Mutating a nanobody against a DUF2294 family protein

Our target is a DUF2294 family protein from an Actinomycetes bacterium: MTSEFEIAPDPHAGRAQCISEDMAELYREQFGRTPGTTTTFFPSEDHVLVVLEDSMVPAERRAVQLGNARGVREARLAAQQACAEQFCGIVVAATGREVRAFTSAHDVQADVATEAFVLHPV

Our starting nanobody, numbered sequentially along the chain, is: QVQLVESGGGLVRTGGSLRLSCAASGSISRDNRRKWYRQAPGLQREWIATIYDGGVTLYASSVEGRFTGSRENEETVYLYLNNLEPEDTAVYYCEVRDYETAESYWGQGTQVTVSS

Computed backbone of the complex, before any changes:
Amino acid sequence: MTSEFEIAPDPHAGRAQCISEDMAELYREQFGRTPGTTTTFFPSEDHVLVVLEDSMVPAERRAVQLGNARGVREARLAAQQACAEQFCGIVVAATGREVRAFTSAHDVQADVATEAFVLHPV
Amino acid sequence: QVQLVESGGGLVRTGGSLRLSCAASGSISRDNRRKWYRQAPGLQREWIATIYDGGVTLYASSVEGRFTGSRENEETVYLYLNNLEPEDTAVYYCEVRDYETAESYWGQGTQVTVSS
């Protein structure tokens, strides 16, 4: 620990860190590797956004290079949606709030995935 | 501050069962998640289960179907280890991270040894 620790922390930092860790673990179990980075943001008190980078396995990268980006993207989206209850469960547990809407996306060229959550208003 | 104590480890034969417990005390949020990890000699620490407040539990694929997590109360969670195999031999650790403070606390670990 240093005497110059940091600028005042984000009030959501603990929840964001817990969500990121749990999302990364779920990604490893569901997709076969831990993302290179996983970052969680609270853009507002009713929204959660998780960005996961470098989560594709070599076979997927090769398929994209060979011209099957559409097939890889469709398979990823299907798998992300199949895990919806687990993704939402992570957010519900961390926030104490129910999820009103959940969306997933993956840019397979850049290897960036998103999991986005809109919470029920309190 | 926060103290975690794991217990319930021991020596069992292949196919046996154990119940591990993780008891937390001190100033921590009552609504917290508990995570179980294990570490075999010479290997990296491996996440195996997360027990959320409210009963939702996530498992690593290596233990799903054999291990079951449950919460007894705000202080204590259990991890039931069933159908144990020699590759389950490890020190098992419990971790809590306070959602409010982002501080992470670990127990000392409990040894599980599975003999052939």
């Amino acid at each position: 620990m240093t005497s110059e620790f940091e600028i005042a922390p984000d009030p959501h930092a603990g929840r964001a860190q817990c969500i990121s860790e749990d999302m990364a673990e779920l990604y490893r179990e569901q997709f076969g590797r831990t993302p290179g980075t996983t970052t969680t943001f609270f853009p507002s008190e009713d929204h959660v956004l998780v960005v996961l980078e470098d989560s594709m396995v070599p076979a997927e990268r090769r398929a994209v290079q060979l011209g099957n980006a559409r097939g890889v993207r469709e398979a990823r989206l299907a798998a992300q949606q199949a895990c919806a209850e687990q993704f939402c469960g992570i957010v519900v547990a961390a926030t104490g709030r129910e999820v009103r809407a959940f969306t997933s996306a993956h840019d397979v060229q850049a290897d960036v995935a998103t999991e986005a959550f809109v919470l029920h208003p309190v | 501050q926060v103290q975690l104590v794991e217990s319930g480890g021991g020596l069992v034969r292949t196919g046996g069962s154990l119940r591990l417990s993780c008891a937390a005390s001190g100033s921590i949020s009552r609504d917290n998640r508990r995570k179980w990890y294990r570490q075999a000699p010479g290997l990296q620490r491996e996440w195996i289960a997360t027990i959320y407040d409210g009963g939702v539990t996530l498992y690593a694929s290596s233990v799903e179907g054999r291990f079951t997590g449950s919460r007894e109360n705000e202080e204590t969670v259990y991890l039931y280890l069933n159908n144990l195999e020699p590759e389950d031999t490890a020190v098992y650790y419990c971790e809590v991270r306070d959602y409010e403070t982002a501080e992470s606390y670990w127990g000392q670990g409990t040894q599980v040894t599975v003999s052939s």

Nothing here has been tested at the bench; the structures and all changes in binding are a model's predictions.

Trial 1 mutates the nanobody with Y52E, L58Y and Y99R. In CDR2, Y52 hydrogen-bonds to target D22 and touches I90 and A93, while L58 meets Q86 and I90. In CDR3, Y99 lies against target R15, C18, A93 and A94. Predicted affinity falls sharply, and no reliable pose emerges. Putting charges on largely nonpolar patches may be responsible, but we cannot separate the mutations.

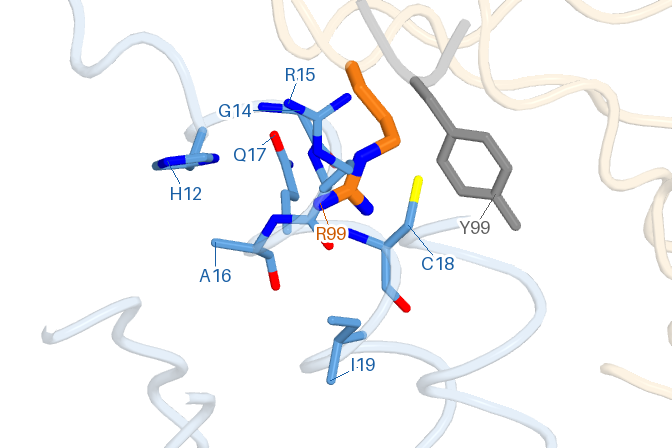
Y99R near target R15 and C18, overlaid on the earlier pose, with the old side chain gray, the new one orange and the target blue. The close-ups each come from a single predicted structure, whose polar contacts are dashed; the text follows the consensus of the predictions, so the two can differ.

Trial 2 tries D53N, G54I and L58I in CDR2, where only L58 has steady contacts, with target Q86 and I90. The variant is predicted to bind better and becomes the parent sequence. I54 reaches target V92, N53 grazes A93, and I58 keeps Q86. The added hydrophobic contact is a plausible contributor.

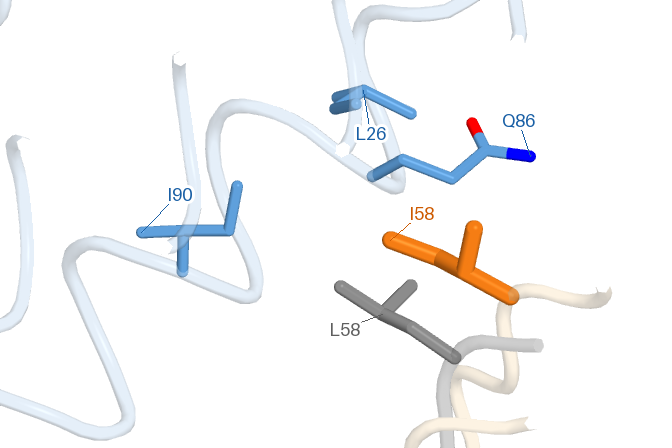
L58I beside target L26, Q86 and I90.

Trial 3, Y52I, replaces the tyrosine that bonds to target D22 and rests on I90 and A93. This is expected to hurt badly. Isoleucine touches target G89 and A93 but cannot make the hydrogen bond. The pose shifts, and framework S61 loses its backbone bond to target E29. The site seems to need tyrosine's reach and hydroxyl.

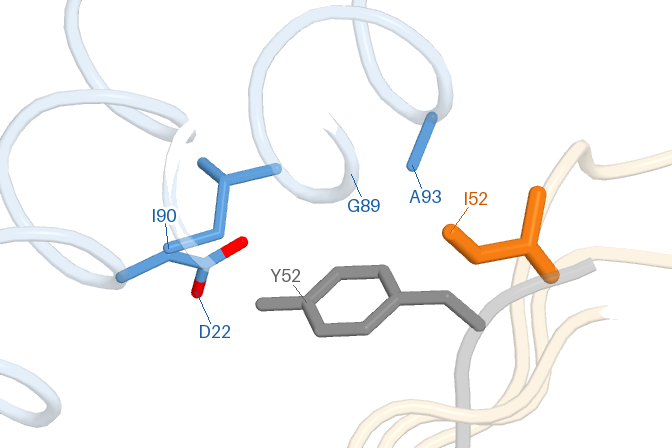
Y52I among target D22, G89, I90 and A93.

Trial 4, Y99F, removes the hydroxyl from the ring lying against target R15, C18, A93 and A94. Predicted affinity rises, and we keep the mutation. F99 retains the backbone-to-backbone hydrogen bond with R15 and most of the packing. Nanobody N32 gains a bond to the backbone of target A93, and I54 reaches G89. Perhaps this mostly nonpolar patch suits a plain ring better.

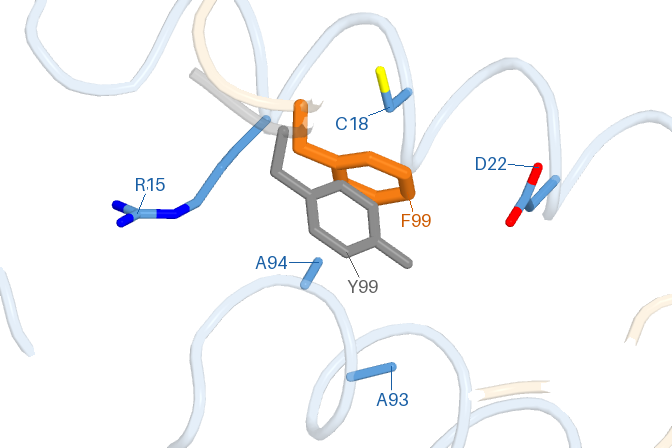
Y99F with target R15, C18, A93 and A94.

Trial 5 pairs R33S with F99Y. R33, in CDR1, forms a salt bridge with target D22, and F99 contacts R15, C18 and A94. The pair scores far below the parent sequence. S33 makes no lasting contact and N32 loses its bond, although nanobody D31 gains a salt bridge with target R15. Both the lost charge and the restored hydroxyl could contribute.

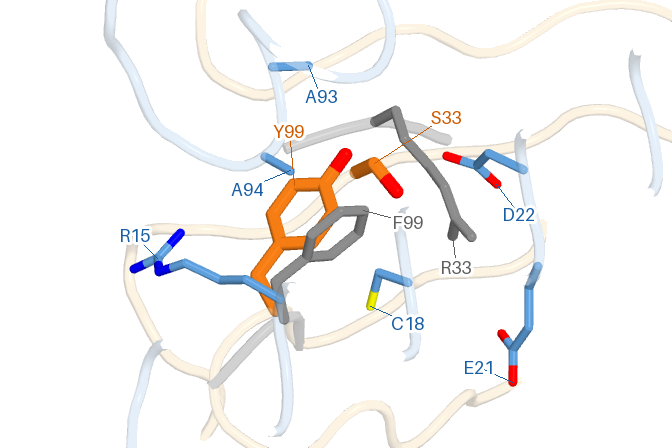
R33S and F99Y near target R15, C18, E21 and D22.

Trial 6 makes F99R alone, replacing the ring that sits on target R15, C18 and A94. It is predicted to diminish binding greatly. No dependable pose remains to inspect, but a positive charge beside R15, in place of a hydrophobic ring, is probably a poor match.

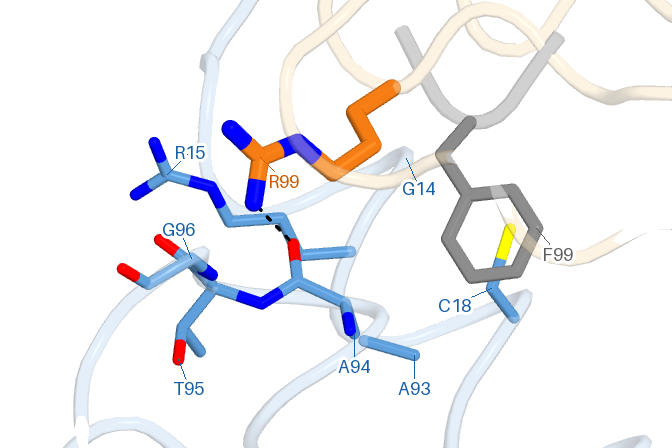
F99R near target R15, C18, A93 and A94.

Trial 7 is E100W, at a CDR3 glutamate that forms a salt bridge with target R15. The variant is predicted to bind worse. Tryptophan lies against target P11 and R15, and nanobody S61 gains a hydrogen bond to target E29. Apparently these do not repay the lost charge pairing.

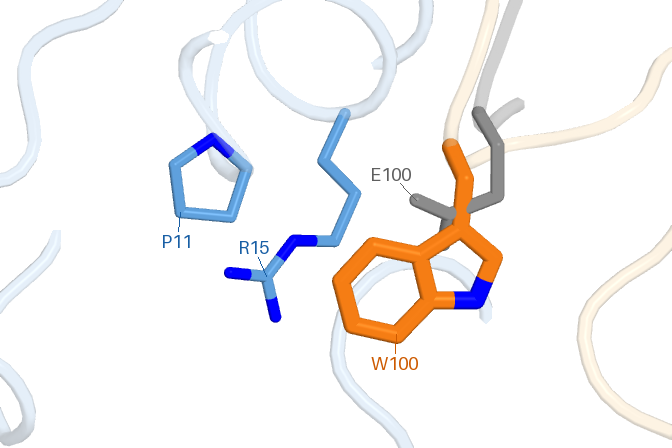
E100W beside target P11 and R15.

Trial 8 combines R97H and F99Y in CDR3. R97 touches target C18 and pairs with E21, while F99 covers R15, C18 and A94. Predicted affinity drops steeply, leaving no trustworthy pose. Histidine, shorter and mostly neutral, would be a weak partner for E21, though the tyrosine may share the blame.

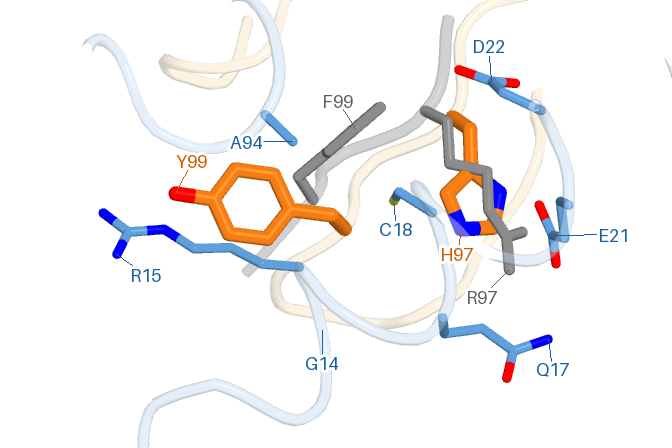
R97H and F99Y near target R15, C18 and E21.

Trial 9 brings R30T and D98F. In CDR1, R30 sits close to the like-charged target R15; in CDR3, D98 has no regular partner. Together they are expected to help, and both join the parent sequence. T30 makes no stable contact and F98 only brushes target C18. Nanobody R33 now lies against C18 and D22 and adds a salt bridge to E21, while N32's bond and F99's packing against R15 disappear. Relieved repulsion and a better seated R33 are reasonable explanations.

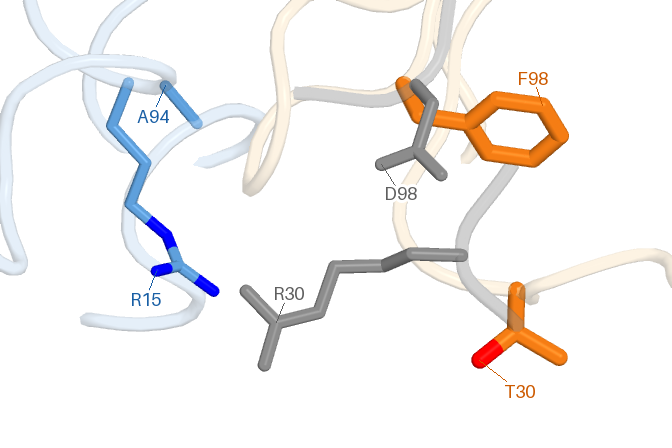
R30T and D98F with target R15 and A94.

Trial 10 tests I58L and T101I. I58 contacts target Q86 and I90, and T101, in CDR3, skims G14. The result scores below the parent sequence. The new side chains touch the same residues as the old, so the contacts do not explain the decline.

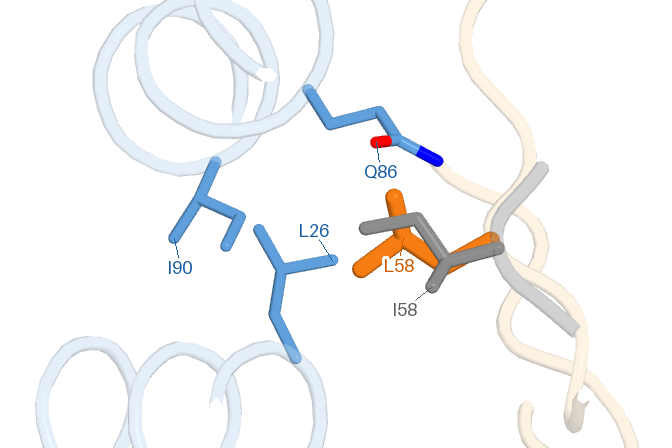
I58L beside target L26, Q86 and I90.

Trial 11, R33G, removes the side chain that leans on target C18 and forms salt bridges with E21 and D22. Predicted affinity falls. Glycine keeps none of these contacts. Nanobody R97 picks up target D22, and framework Y37 bonds to target E25, which seems to compensate only in part.

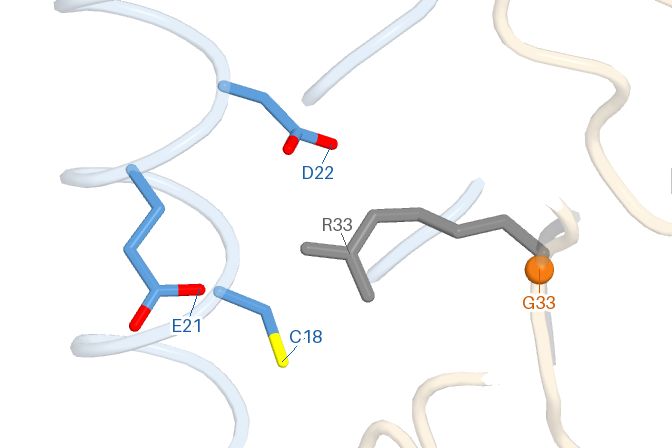
R33G facing target C18, E21 and D22.

Trial 12 makes T30S, F98D and F99Y. T30 has no steady partner, F98 grazes target C18, and F99 rests on C18, A93 and A94. The set is expected to hurt severely. Y99 gains a hydrogen bond to target D22 but loses the backbone bond to R15. S30 and D98 hold no contacts, and nanobody R33 loses its packing and its bridge to target E21. The aspartate may draw R33 away, since R33 made the same contacts when D98 was replaced.

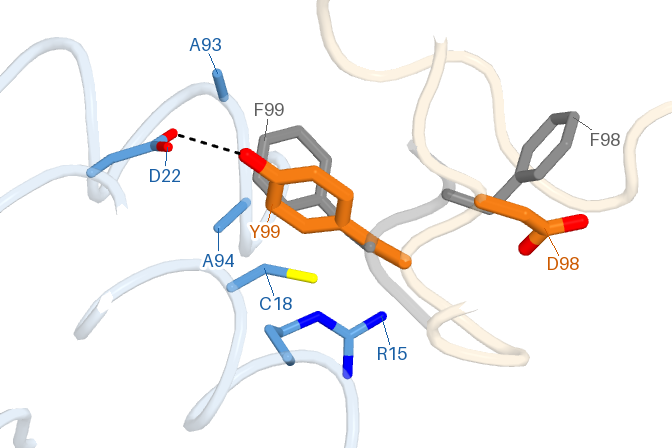
F98D and F99Y near target R15, C18, D22 and A94.

Trial 13 joins R33L with N53D. R33 pairs with target E21 and D22, and N53 lightly touches A93. The variant is predicted to bind much worse, and the model cannot place it with confidence. Leucine offers those acids no countercharge, and the aspartate adds negative charge against an acidic target, so either could matter.

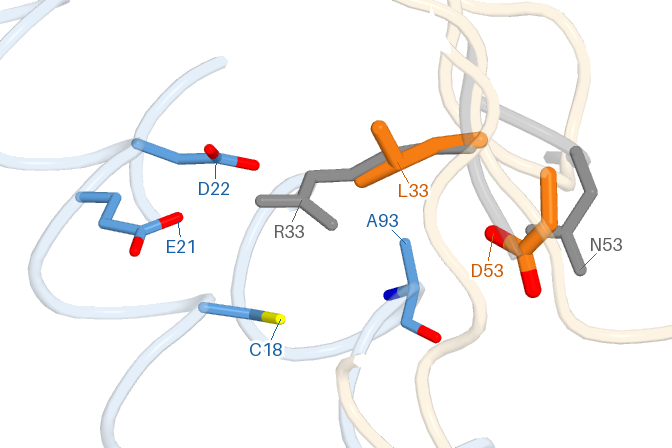
R33L and N53D overlaid on the earlier pose, near target E21, D22 and A93.

Trial 14 combines S29D, R33S and F99Y. S29, in CDR1, has no lasting contact, R33 engages target C18, E21 and D22, and F99 lies on C18, A93 and A94. Predicted affinity is about unchanged, and the parent sequence stays. Neither D29 nor S33 holds the target, but Y99 keeps its backbone bond to R15, and nanobody R97 reaches target D22. That bridge also appeared with R33G, so it cannot fully explain why this variant holds up. R33's importance apparently depends on the surrounding sequence.

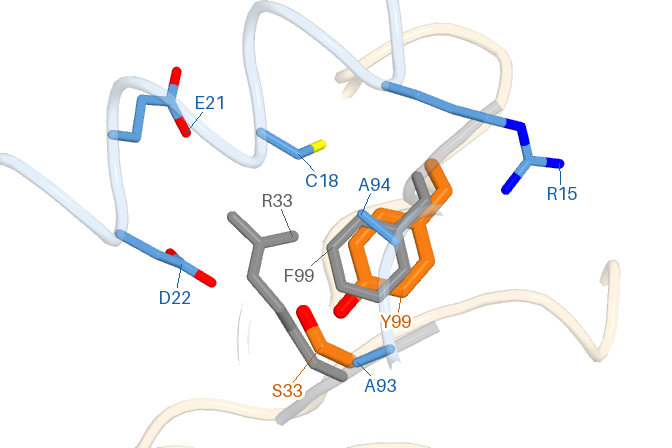
R33S and F99Y with target C18, E21, D22 and A94.

Trial 15 introduces N53D, R97F and T101S. R97 forms a salt bridge with target E21, while N53 and T101 just reach A93 and G14. The combination is predicted to diminish binding. F97 settles against target G14, Q17 and C18, but nanobody E95 now sits near the like-charged E21. F99 loses its backbone bond, and I54 and I58 lose some packing. Removing a positive charge here probably costs more than the ring returns, although the other mutations may contribute.

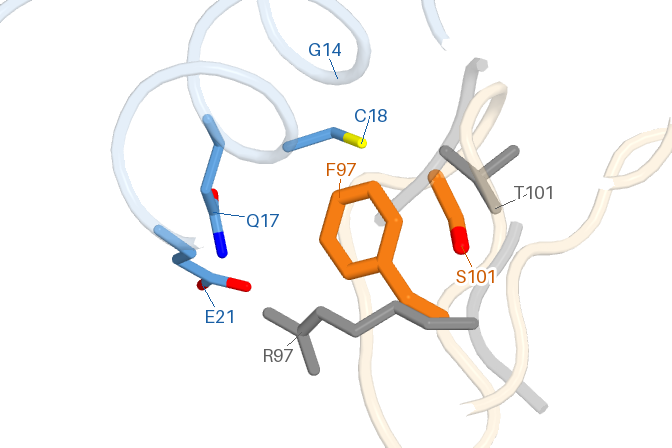
R97F and T101S near target G14, Q17, C18 and E21.

Trial 16 is N32F, at a CDR1 residue that now has no steady contact. It is predicted to boost binding, and we keep it. F32 has no regular partner either. Neighboring R33 gains a hydrogen bond to the backbone of target C18 while losing its packing against D22, and F99 again touches target R15. The effect is presumably indirect, perhaps through the shape of the loop.

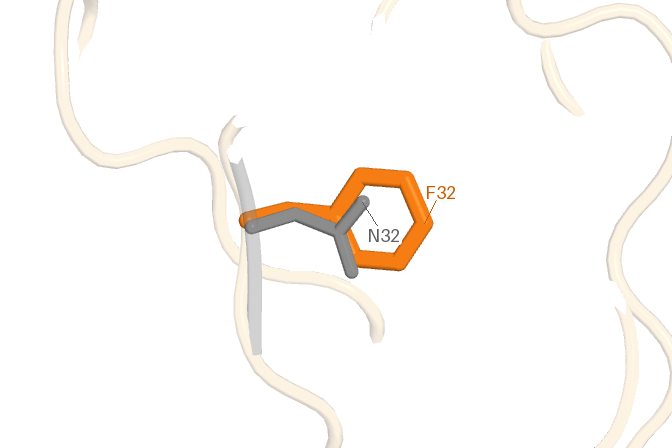
N32F, with no target residue near enough to be drawn.

That variant is our best overall. It carries R30T, N32F, D53N, G54I, L58I, D98F and Y99F, has a confidently modelled interface, and is predicted to bind far better than the start: QVQLVESGGGLVRTGGSLRLSCAASGSISTDFRRKWYRQAPGLQREWIATIYNIGVTIYASSVEGRFTGSRENEETVYLYLNNLEPEDTAVYYCEVRFFETAESYWGQGTQVTVSS

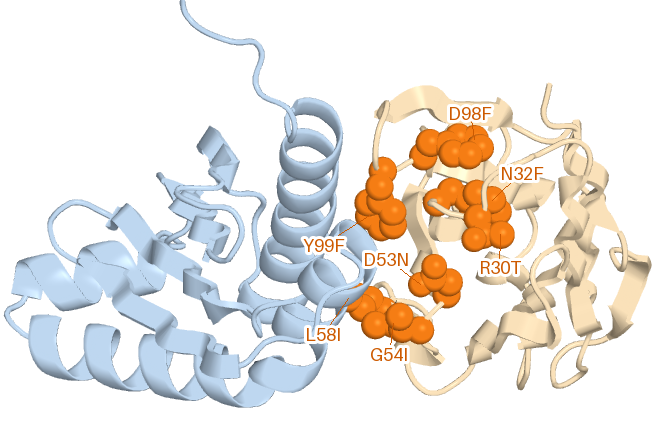
The final complex, with the target pale blue, the nanobody pale orange and the mutated side chains as orange spheres.

So what does this target want? The predictions favor positive side chains facing its helical acids E21, D22 and E25, supplied by nanobody R33, K35 and R97. Framework W47 and S61 hold target E25 and E29, though they, like K35, were never varied. Target R15 prefers acidic company: nanobody E100 pairs with it in an earlier parent sequence, and D31 does in the final design.

The nonpolar surface favors hydrophobic partners. The nanobody does best with phenylalanine at 99, over target C18, A93 and A94, with its backbone bonded to R15. Tyrosine at 52 bonds to target D22 while covering I90 and A93, and isoleucines at 54 and 58 extend the packing from Q86 to A93. Phenylalanines at 32 and 98 also belong to favored designs despite scarcely meeting the target.

The predictions argue against arginine at 99, isoleucine at 52 and tryptophan at 100. They also generally disfavor positive charge near target R15 and giving up the arginines at 33 and 97, though one variant tolerates the loss of R33.